Researcher: The surface this nanobody covers on the head-to-tail stopper is mostly strand, with neighbouring loops, and mixes hydrophobic and charged side chains.

The target sequence is: MIHIPFTGNLAAQRRITTVHRIDVTEHGADPGADARVQLKDTDSNGVLLCDIRLAPKESRHIAFSPPLYFPAGVYLQVSAGTVRGSVTGE

The starting binder is: QVQLQESGGGLVQAGGSLRLSCAASERISSFKSMGWFRQAPGREREFLAQIMIKTGPTYYAESVKDRTTISRDNAKNTVYLEMNNLNADDTGIYFCAASRSLGIGRPDDFDYWGQGTQVTVSS

Computed backbone of the complex, before any changes:
Amino acid sequence: MIHIPFTGNLAAQRRITTVHRIDVTEHGADPGADARVQLKDTDSNGVLLCDIRLAPKESRHIAFSPPLYFPAGVYLQVSAGTVRGSVTGE
Amino acid sequence: QVQLQESGGGLVQAGGSLRLSCAASERISSFKSMGWFRQAPGREREFLAQIMIKTGPTYYAESVKDRTTISRDNAKNTVYLEMNNLNADDTGIYFCAASRSLGIGRPDDFDYWGQGTQVTVSS
């Protein structure tokens, strides 16, 4: 199981084809802002598999059963706001 | 026009099980996901469970994951919720919801809603 931290877009992780969990917090300057994180296969133009919205200062902890499958590797895009978090997969 | 119809609600004794169905007016494969929420009087809608229709992954609220199962039957255009070991805190209106997006666990992520079915847990 591999844990990969992020504070912005996460470049394609070709060795990570399954995502078991994502942990993410909106981390903008006070009072914060809405944020959005998208998990895609391969790159920014890839198939979207998960779309996570966050309210200001919200933390989300999401586990999937079975894990989400990214055939060519997971890519993570911060499409709005400012976040920090980690992706857990293998 | 998409319509979702919940069934299976009613009075349930504490310690019993809840088995709800949600029938869709179109093929459920037209949605990215479907899920279940509930609302107790005076409270906001609470996420319970969600299933990605095409690929199968499920996601559950932490508070109910150990006693809750969401499943689907594509042939019947139906999604199910089973919840075991009910208690009085499980009383409320249970809503089926469907989404054409891959948003996770928020009411705002869902585009279509059923009218809800009342579940009342008696002691």

Modeller: All structures and outcomes here are model-based predictions, untested by experiment. Numbering runs sequentially along each chain, with no antibody scheme. Swaps are always in the binder, whose CDR2 lies along target I62 to L68, while CDR3 reaches target L48 to R53, E58 and the strand from R60 to F64.

Researcher: The first step is G to P at position 103 and R to Q at 106. The glycine grazes target D51; the arginine pairs with target E58 and rests against the like-charged R60. Does this variant bind more tightly?

Modeller: No; predicted binding is far weaker, with no reliable placement on the target. Proline may restrict the loop's backbone, and glutamine cannot form the salt bridge.

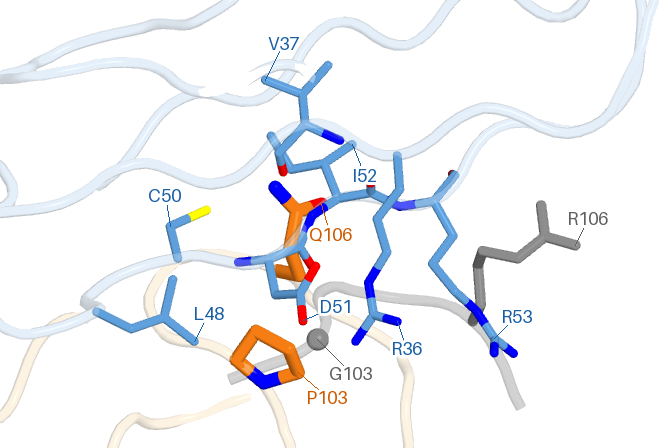
G to P at 103 and R to Q at 106, overlaid on the earlier pose near target D51 and R53, with old side chains gray, new ones orange and target residues blue. The close-ups each come from a single predicted structure, whose polar contacts are dashed; the discussion ignores those that don't recur across predictions.

Researcher: Take G to L at position 56, P to L at 57 and D to H at 108. These residues respectively brush target P66, pack against L68 and pair with R53. Is binding less or more avid?

Modeller: Much less avid, the prediction says, and the pose is uncertain. Added bulk in CDR2 or the missing negative charge could be responsible.

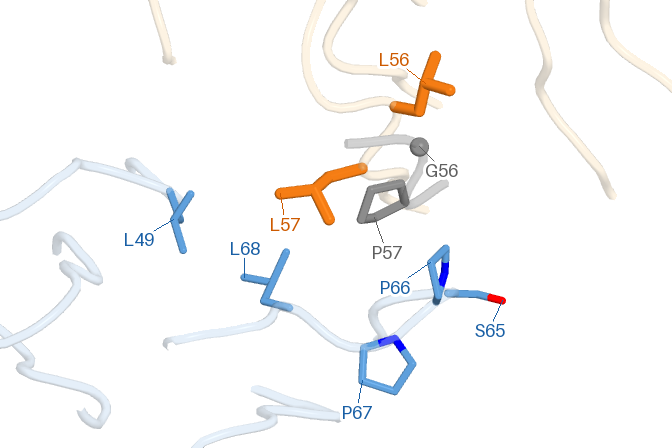
G to L at 56 and P to L at 57, near target P66 and L68.

Researcher: With G to I at position 105, which skims target R60, and D to G at 108, a partner of target R53, would binding suffer?

Modeller: Yes, severely in the model, which finds no convincing pose. A branched residue may not tolerate the glycine's backbone shape, and a salt bridge is removed too.

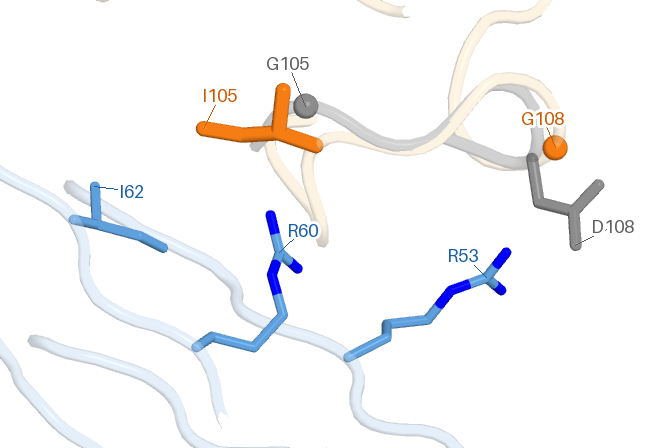
G to I at 105 and D to G at 108, overlaid on the earlier pose near target R53 and R60.

Researcher: Consider P to L at position 57, Y to R at 59 and I to T at 104. The proline touches target L68 and the tyrosine I62. The isoleucine nestles against target C50, I62 and F64, its backbone hydrogen-bonding to D51 and R60. Harmful or helpful?

Modeller: Very harmful, as predicted, with no dependable complex. Putting a charge and a hydroxyl against a hydrophobic patch plausibly costs packing.

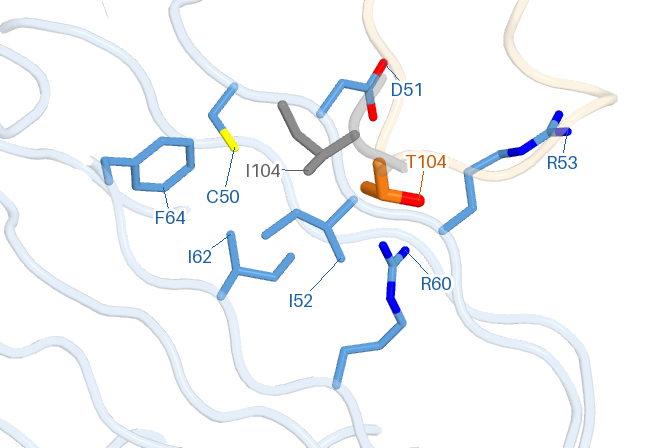
I to T at 104, overlaid on the earlier pose near target C50, I62 and F64.

Researcher: Does G to Q at position 56, beside target P66, with I to Y at 104, on that same patch, enhance affinity?

Modeller: No, computed affinity is greatly diminished, and the binder has no settled position. Tyrosine may be too large there, though the glutamine could also contribute.

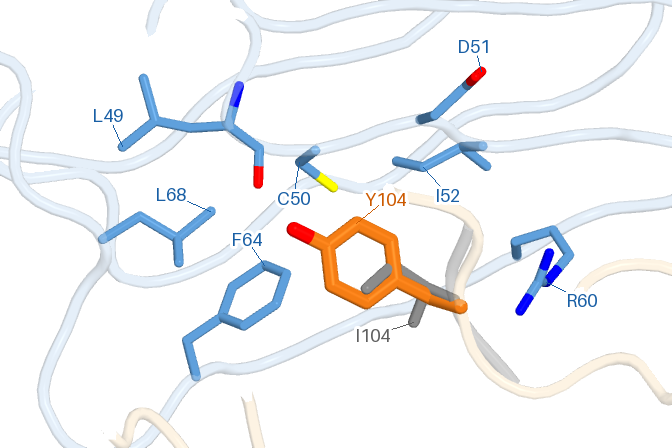
I to Y at 104, overlaid on the earlier pose near target C50, I52 and F64.

Researcher: Evaluate T to R at position 58 with I to L at 104. The threonine hydrogen-bonds to the backbone of target S65, and the isoleucine sits on target C50, I62 and F64.

Modeller: It is predicted to outperform the start by a wide margin and becomes the running best. Both new residues keep the old contacts, so these don't explain the gain. Leucine may fit the patch better, but neither swap can be credited alone.

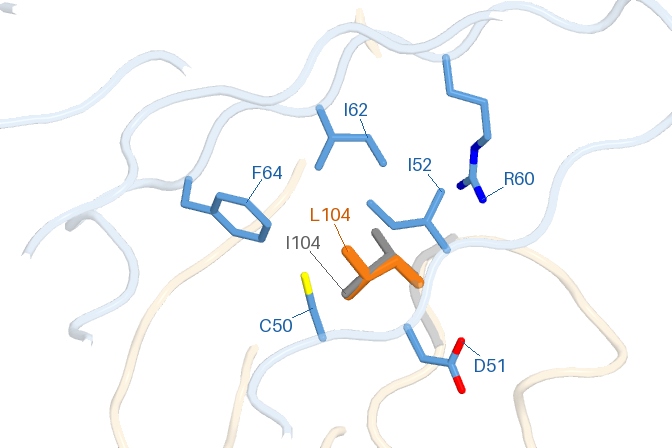
I to L at 104, among target C50, I62 and F64.

Researcher: Building on that, take P to Y at position 57, against target L68, and R to V at 58, bonded to target S65. Does it bind more tightly than the running best?

Modeller: No; modelled binding is far weaker, without a trustworthy pose. The ring may crowd the target's loop, or the arginine may matter beyond its backbone bonding.

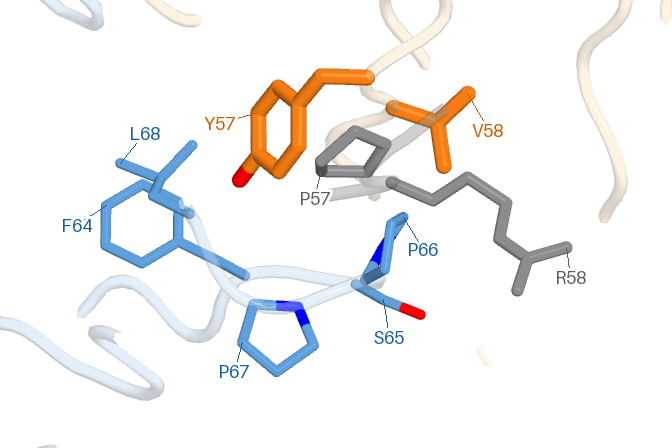
P to Y at 57 and R to V at 58, near target S65 and L68.

Researcher: What of Y to H at position 59 and L to T at 102? The tyrosine lies on target I62; the leucine covers target L48, L49 and C50 and pairs backbones with D51. Less or more avid?

Modeller: Less avid, by prediction. Histidine still meets target I62, and threonine keeps the backbone bond but loses target L48. A short, polar side chain probably covers that hydrophobic stretch less well.

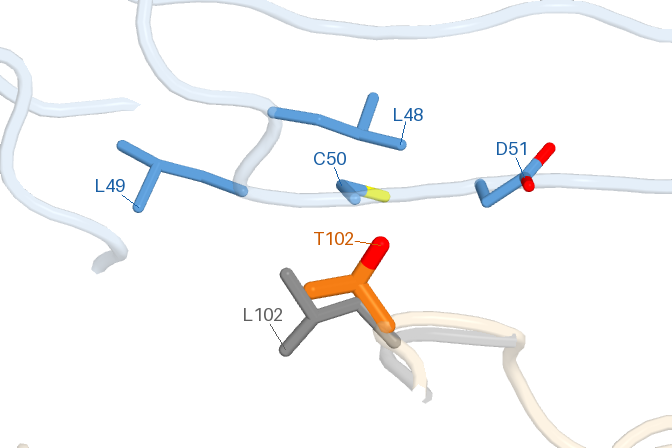
L to T at 102, beside target L48, L49, C50 and D51.

Researcher: Suppose R to S at position 58, Y to F at 59 and R to N at 106. The first two contact target S65 and I62, while binder R106 now leans on target R53 and pairs with E58, near R60. Would binding suffer?

Modeller: Yes, it is expected to suffer badly, and no clear pose emerges. Phenylalanine is the conservative change, so shortening the arginines seems the likelier cause.

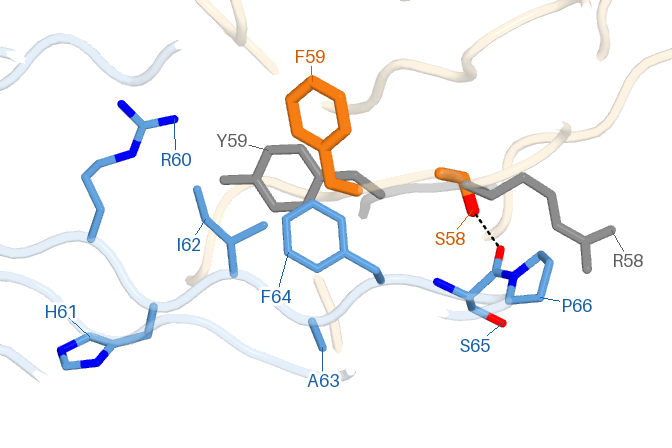
R to S at 58 and Y to F at 59, along target I62 to S65.

Researcher: Are P to M at position 57, L to N at 104 and D to Q at 109 harmful or helpful? The old residues respectively touch target L68, fill the patch around F64 and form a salt bridge with R53.

Modeller: Strongly harmful in the prediction, leaving the docking unresolved. A polar amide probably suits the hydrophobic patch poorly, and glutamine lacks the charge that complements target R53.

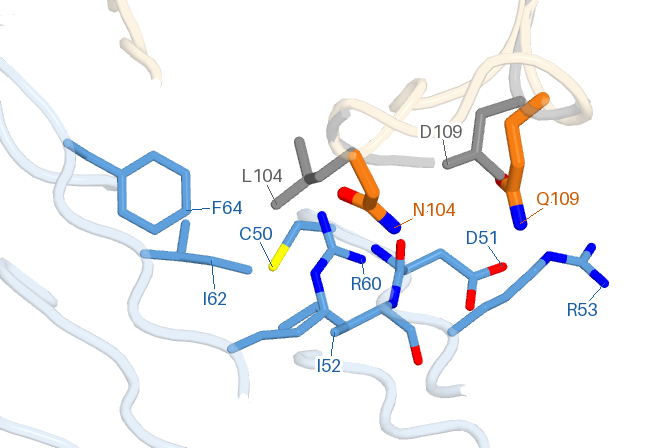
L to N at 104 and D to Q at 109, overlaid on the earlier pose near target R53, I62 and F64.

Researcher: Does G to K at position 103, which grazes target D51, with D to S at 109, the partner of target R53, enhance affinity?

Modeller: No, predicted affinity drops sharply, with no credible pose. Lysine might seem to suit target D51, but it adds positive charge near target R53 just as a counter-charge disappears. The loop may also need glycine's flexibility.

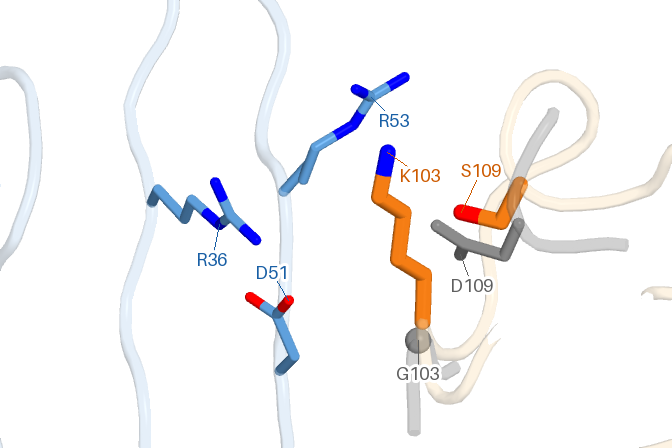
G to K at 103 and D to S at 109, near target R36, D51 and R53.

Researcher: Evaluate P to G at position 57 and R to K at 58, where the binder meets target L68 and S65.

Modeller: It probably falls far below the running best, as the model cannot place it securely. Lysine preserves the charge, whereas glycine gives up packing and loosens the backbone, which may matter more.

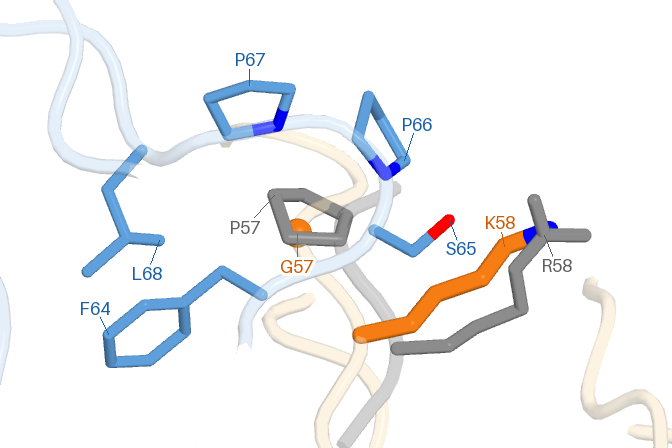
P to G at 57 and R to K at 58, near target S65 and L68.

Researcher: Take Y to W at position 59, on target I62, and L to I at 102, on target L48 to C50 and backbone-bonded to D51. Does it bind more tightly?

Modeller: No; computed binding is weaker. Tryptophan adds target F64, and binder L104 gains target I52, but position 102 keeps its packing while losing the backbone bond. Like threonine, isoleucine branches close to the backbone, which may fit awkwardly here.

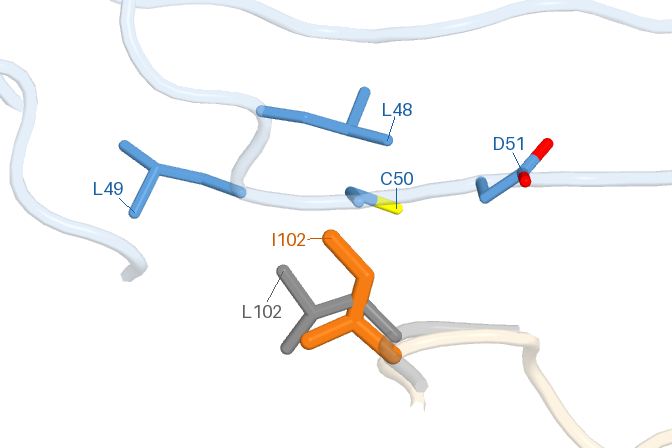
L to I at 102, beside target L48, L49, C50 and D51.

Researcher: Now consider M to L at position 52, which has no lasting target contact, and P to V at 57, against target L68. Less or more avid?

Modeller: More avid in the prediction, making this the running best. Leucine lightly touches target L49 and L68, valine packs on F64 as well as L68, and binder D108 regains a salt bridge with target R53. Compact hydrophobic groups may fill this edge better, though their contributions are inseparable.

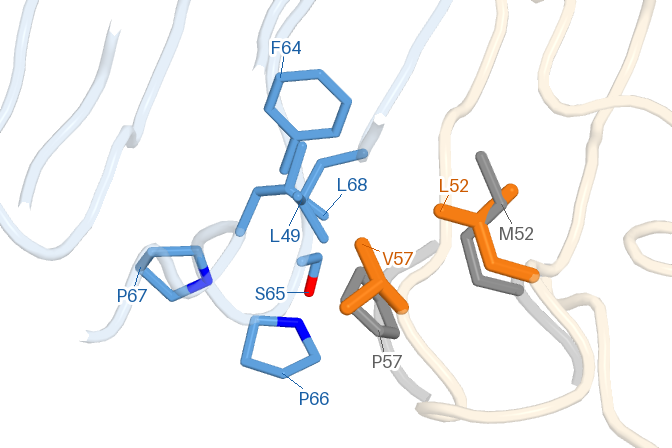
M to L at 52 and P to V at 57, near target L49, F64 and L68.

Researcher: On that design, make Y to V at position 59, L to M at 102 and R to Y at 106. The old residues respectively contact target I62, L48 to D51, and R53 plus E58, the last through a salt bridge. Would binding suffer?

Modeller: No, predicted binding improves, and all these swaps carry forward. Valine reaches target I62 and F64, and methionine keeps leucine's contacts. Tyrosine packs against target R53, E58 and R60, hydrogen-bonding to E58 and the A55 backbone. A neutral ring may suit these arginines better than another positive charge. The gain comes despite binder D108 losing its salt bridge.

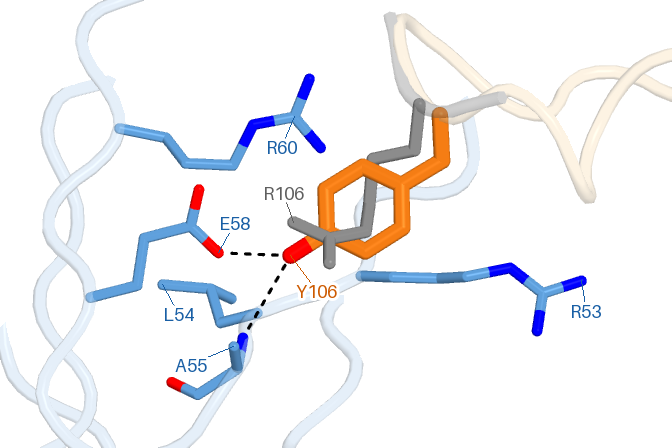
R to Y at 106, among target R53, A55, E58 and R60.

Researcher: Are M to Y at position 102, on target L48 to D51, and D to L at 108, now just brushing target R53, harmful or helpful?

Modeller: Very harmful, the model predicts. Tyrosine keeps methionine's contacts, leucine finds no stable partner, and binder D109 gains packing on target R53. However, binder Y106 loses its hydrogen bonds and binder V57 loses contact with target P66. The bulky ring may shift the binder.

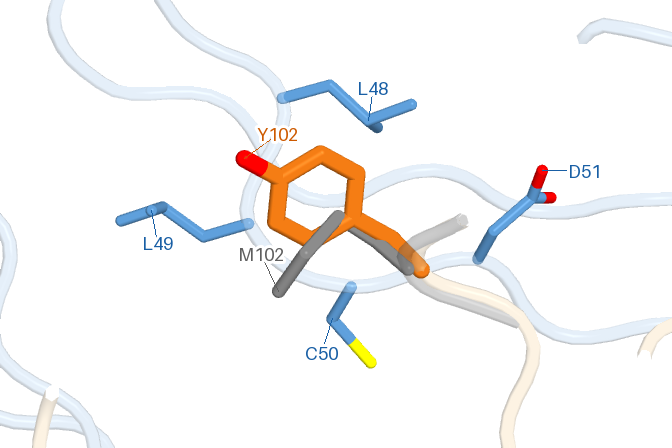
M to Y at 102, beside target L48, L49, C50 and D51.

Researcher: Does M to F at position 102, on that same stretch, with G to D at 105, which skims target R60, enhance affinity?

Modeller: No, predicted affinity is much diminished. Phenylalanine retains the local contacts, aspartate forms a salt bridge with target R60, and binder D109 again packs on target R53. Yet binder Y106 loses its hydrogen bonds and its packing on target E58. Both variants with a ring at 102 disturb Y106, suggesting a shared cause, though neither isolates it.

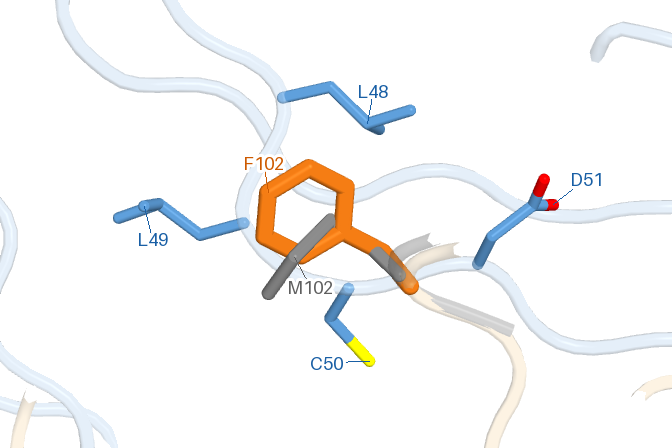
M to F at 102, beside target L48, L49, C50 and D51.

Researcher: Which design is best overall, and what does this target want?

Modeller: The best carries binder L52, V57, R58, V59, M102, L104 and Y106. It is predicted to bind far better than the start, with a confidently modelled interface.

Its sequence is: QVQLQESGGGLVQAGGSLRLSCAASERISSFKSMGWFRQAPGREREFLAQILIKTGVRVYAESVKDRTTISRDNAKNTVYLEMNNLNADDTGIYFCAASRSMGLGYPDDFDYWGQGTQVTVSS

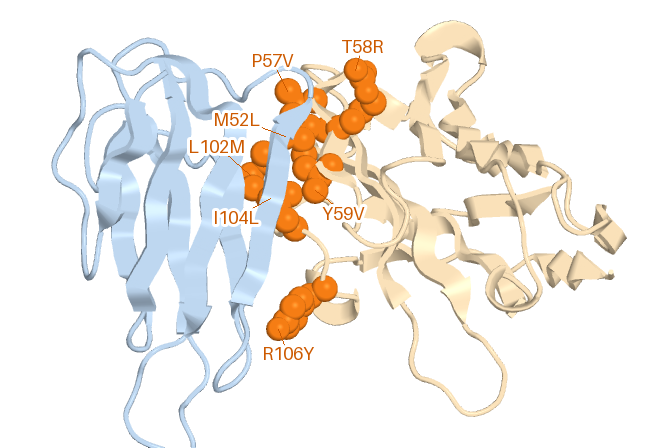
The whole final complex, target pale blue and binder pale orange, with side chains that differ from the start as orange spheres.

Modeller: The predictions favor aliphatic side chains on the hydrophobic surface: valine at binder 57 and 59 over target I62, F64, P66 and L68, methionine or leucine at 102 over target L48 to C50, and leucine at 104 against target C50, I62 and F64. Backbone hydrogen bonds hold these in register, from binder R58 to target S65 and from binder 102 and 104 to target D51. At the charged end, they favor tyrosine at binder 106, among target R53, E58 and R60, and aspartate at 109 opposite target R53.

They disfavor polar or aromatic residues at binder 102 and 104, branching near the backbone at 102, and replacing binder G56, G103, G105 or the CDR3 aspartates. Since swaps always come in combination, these preferences remain inferences.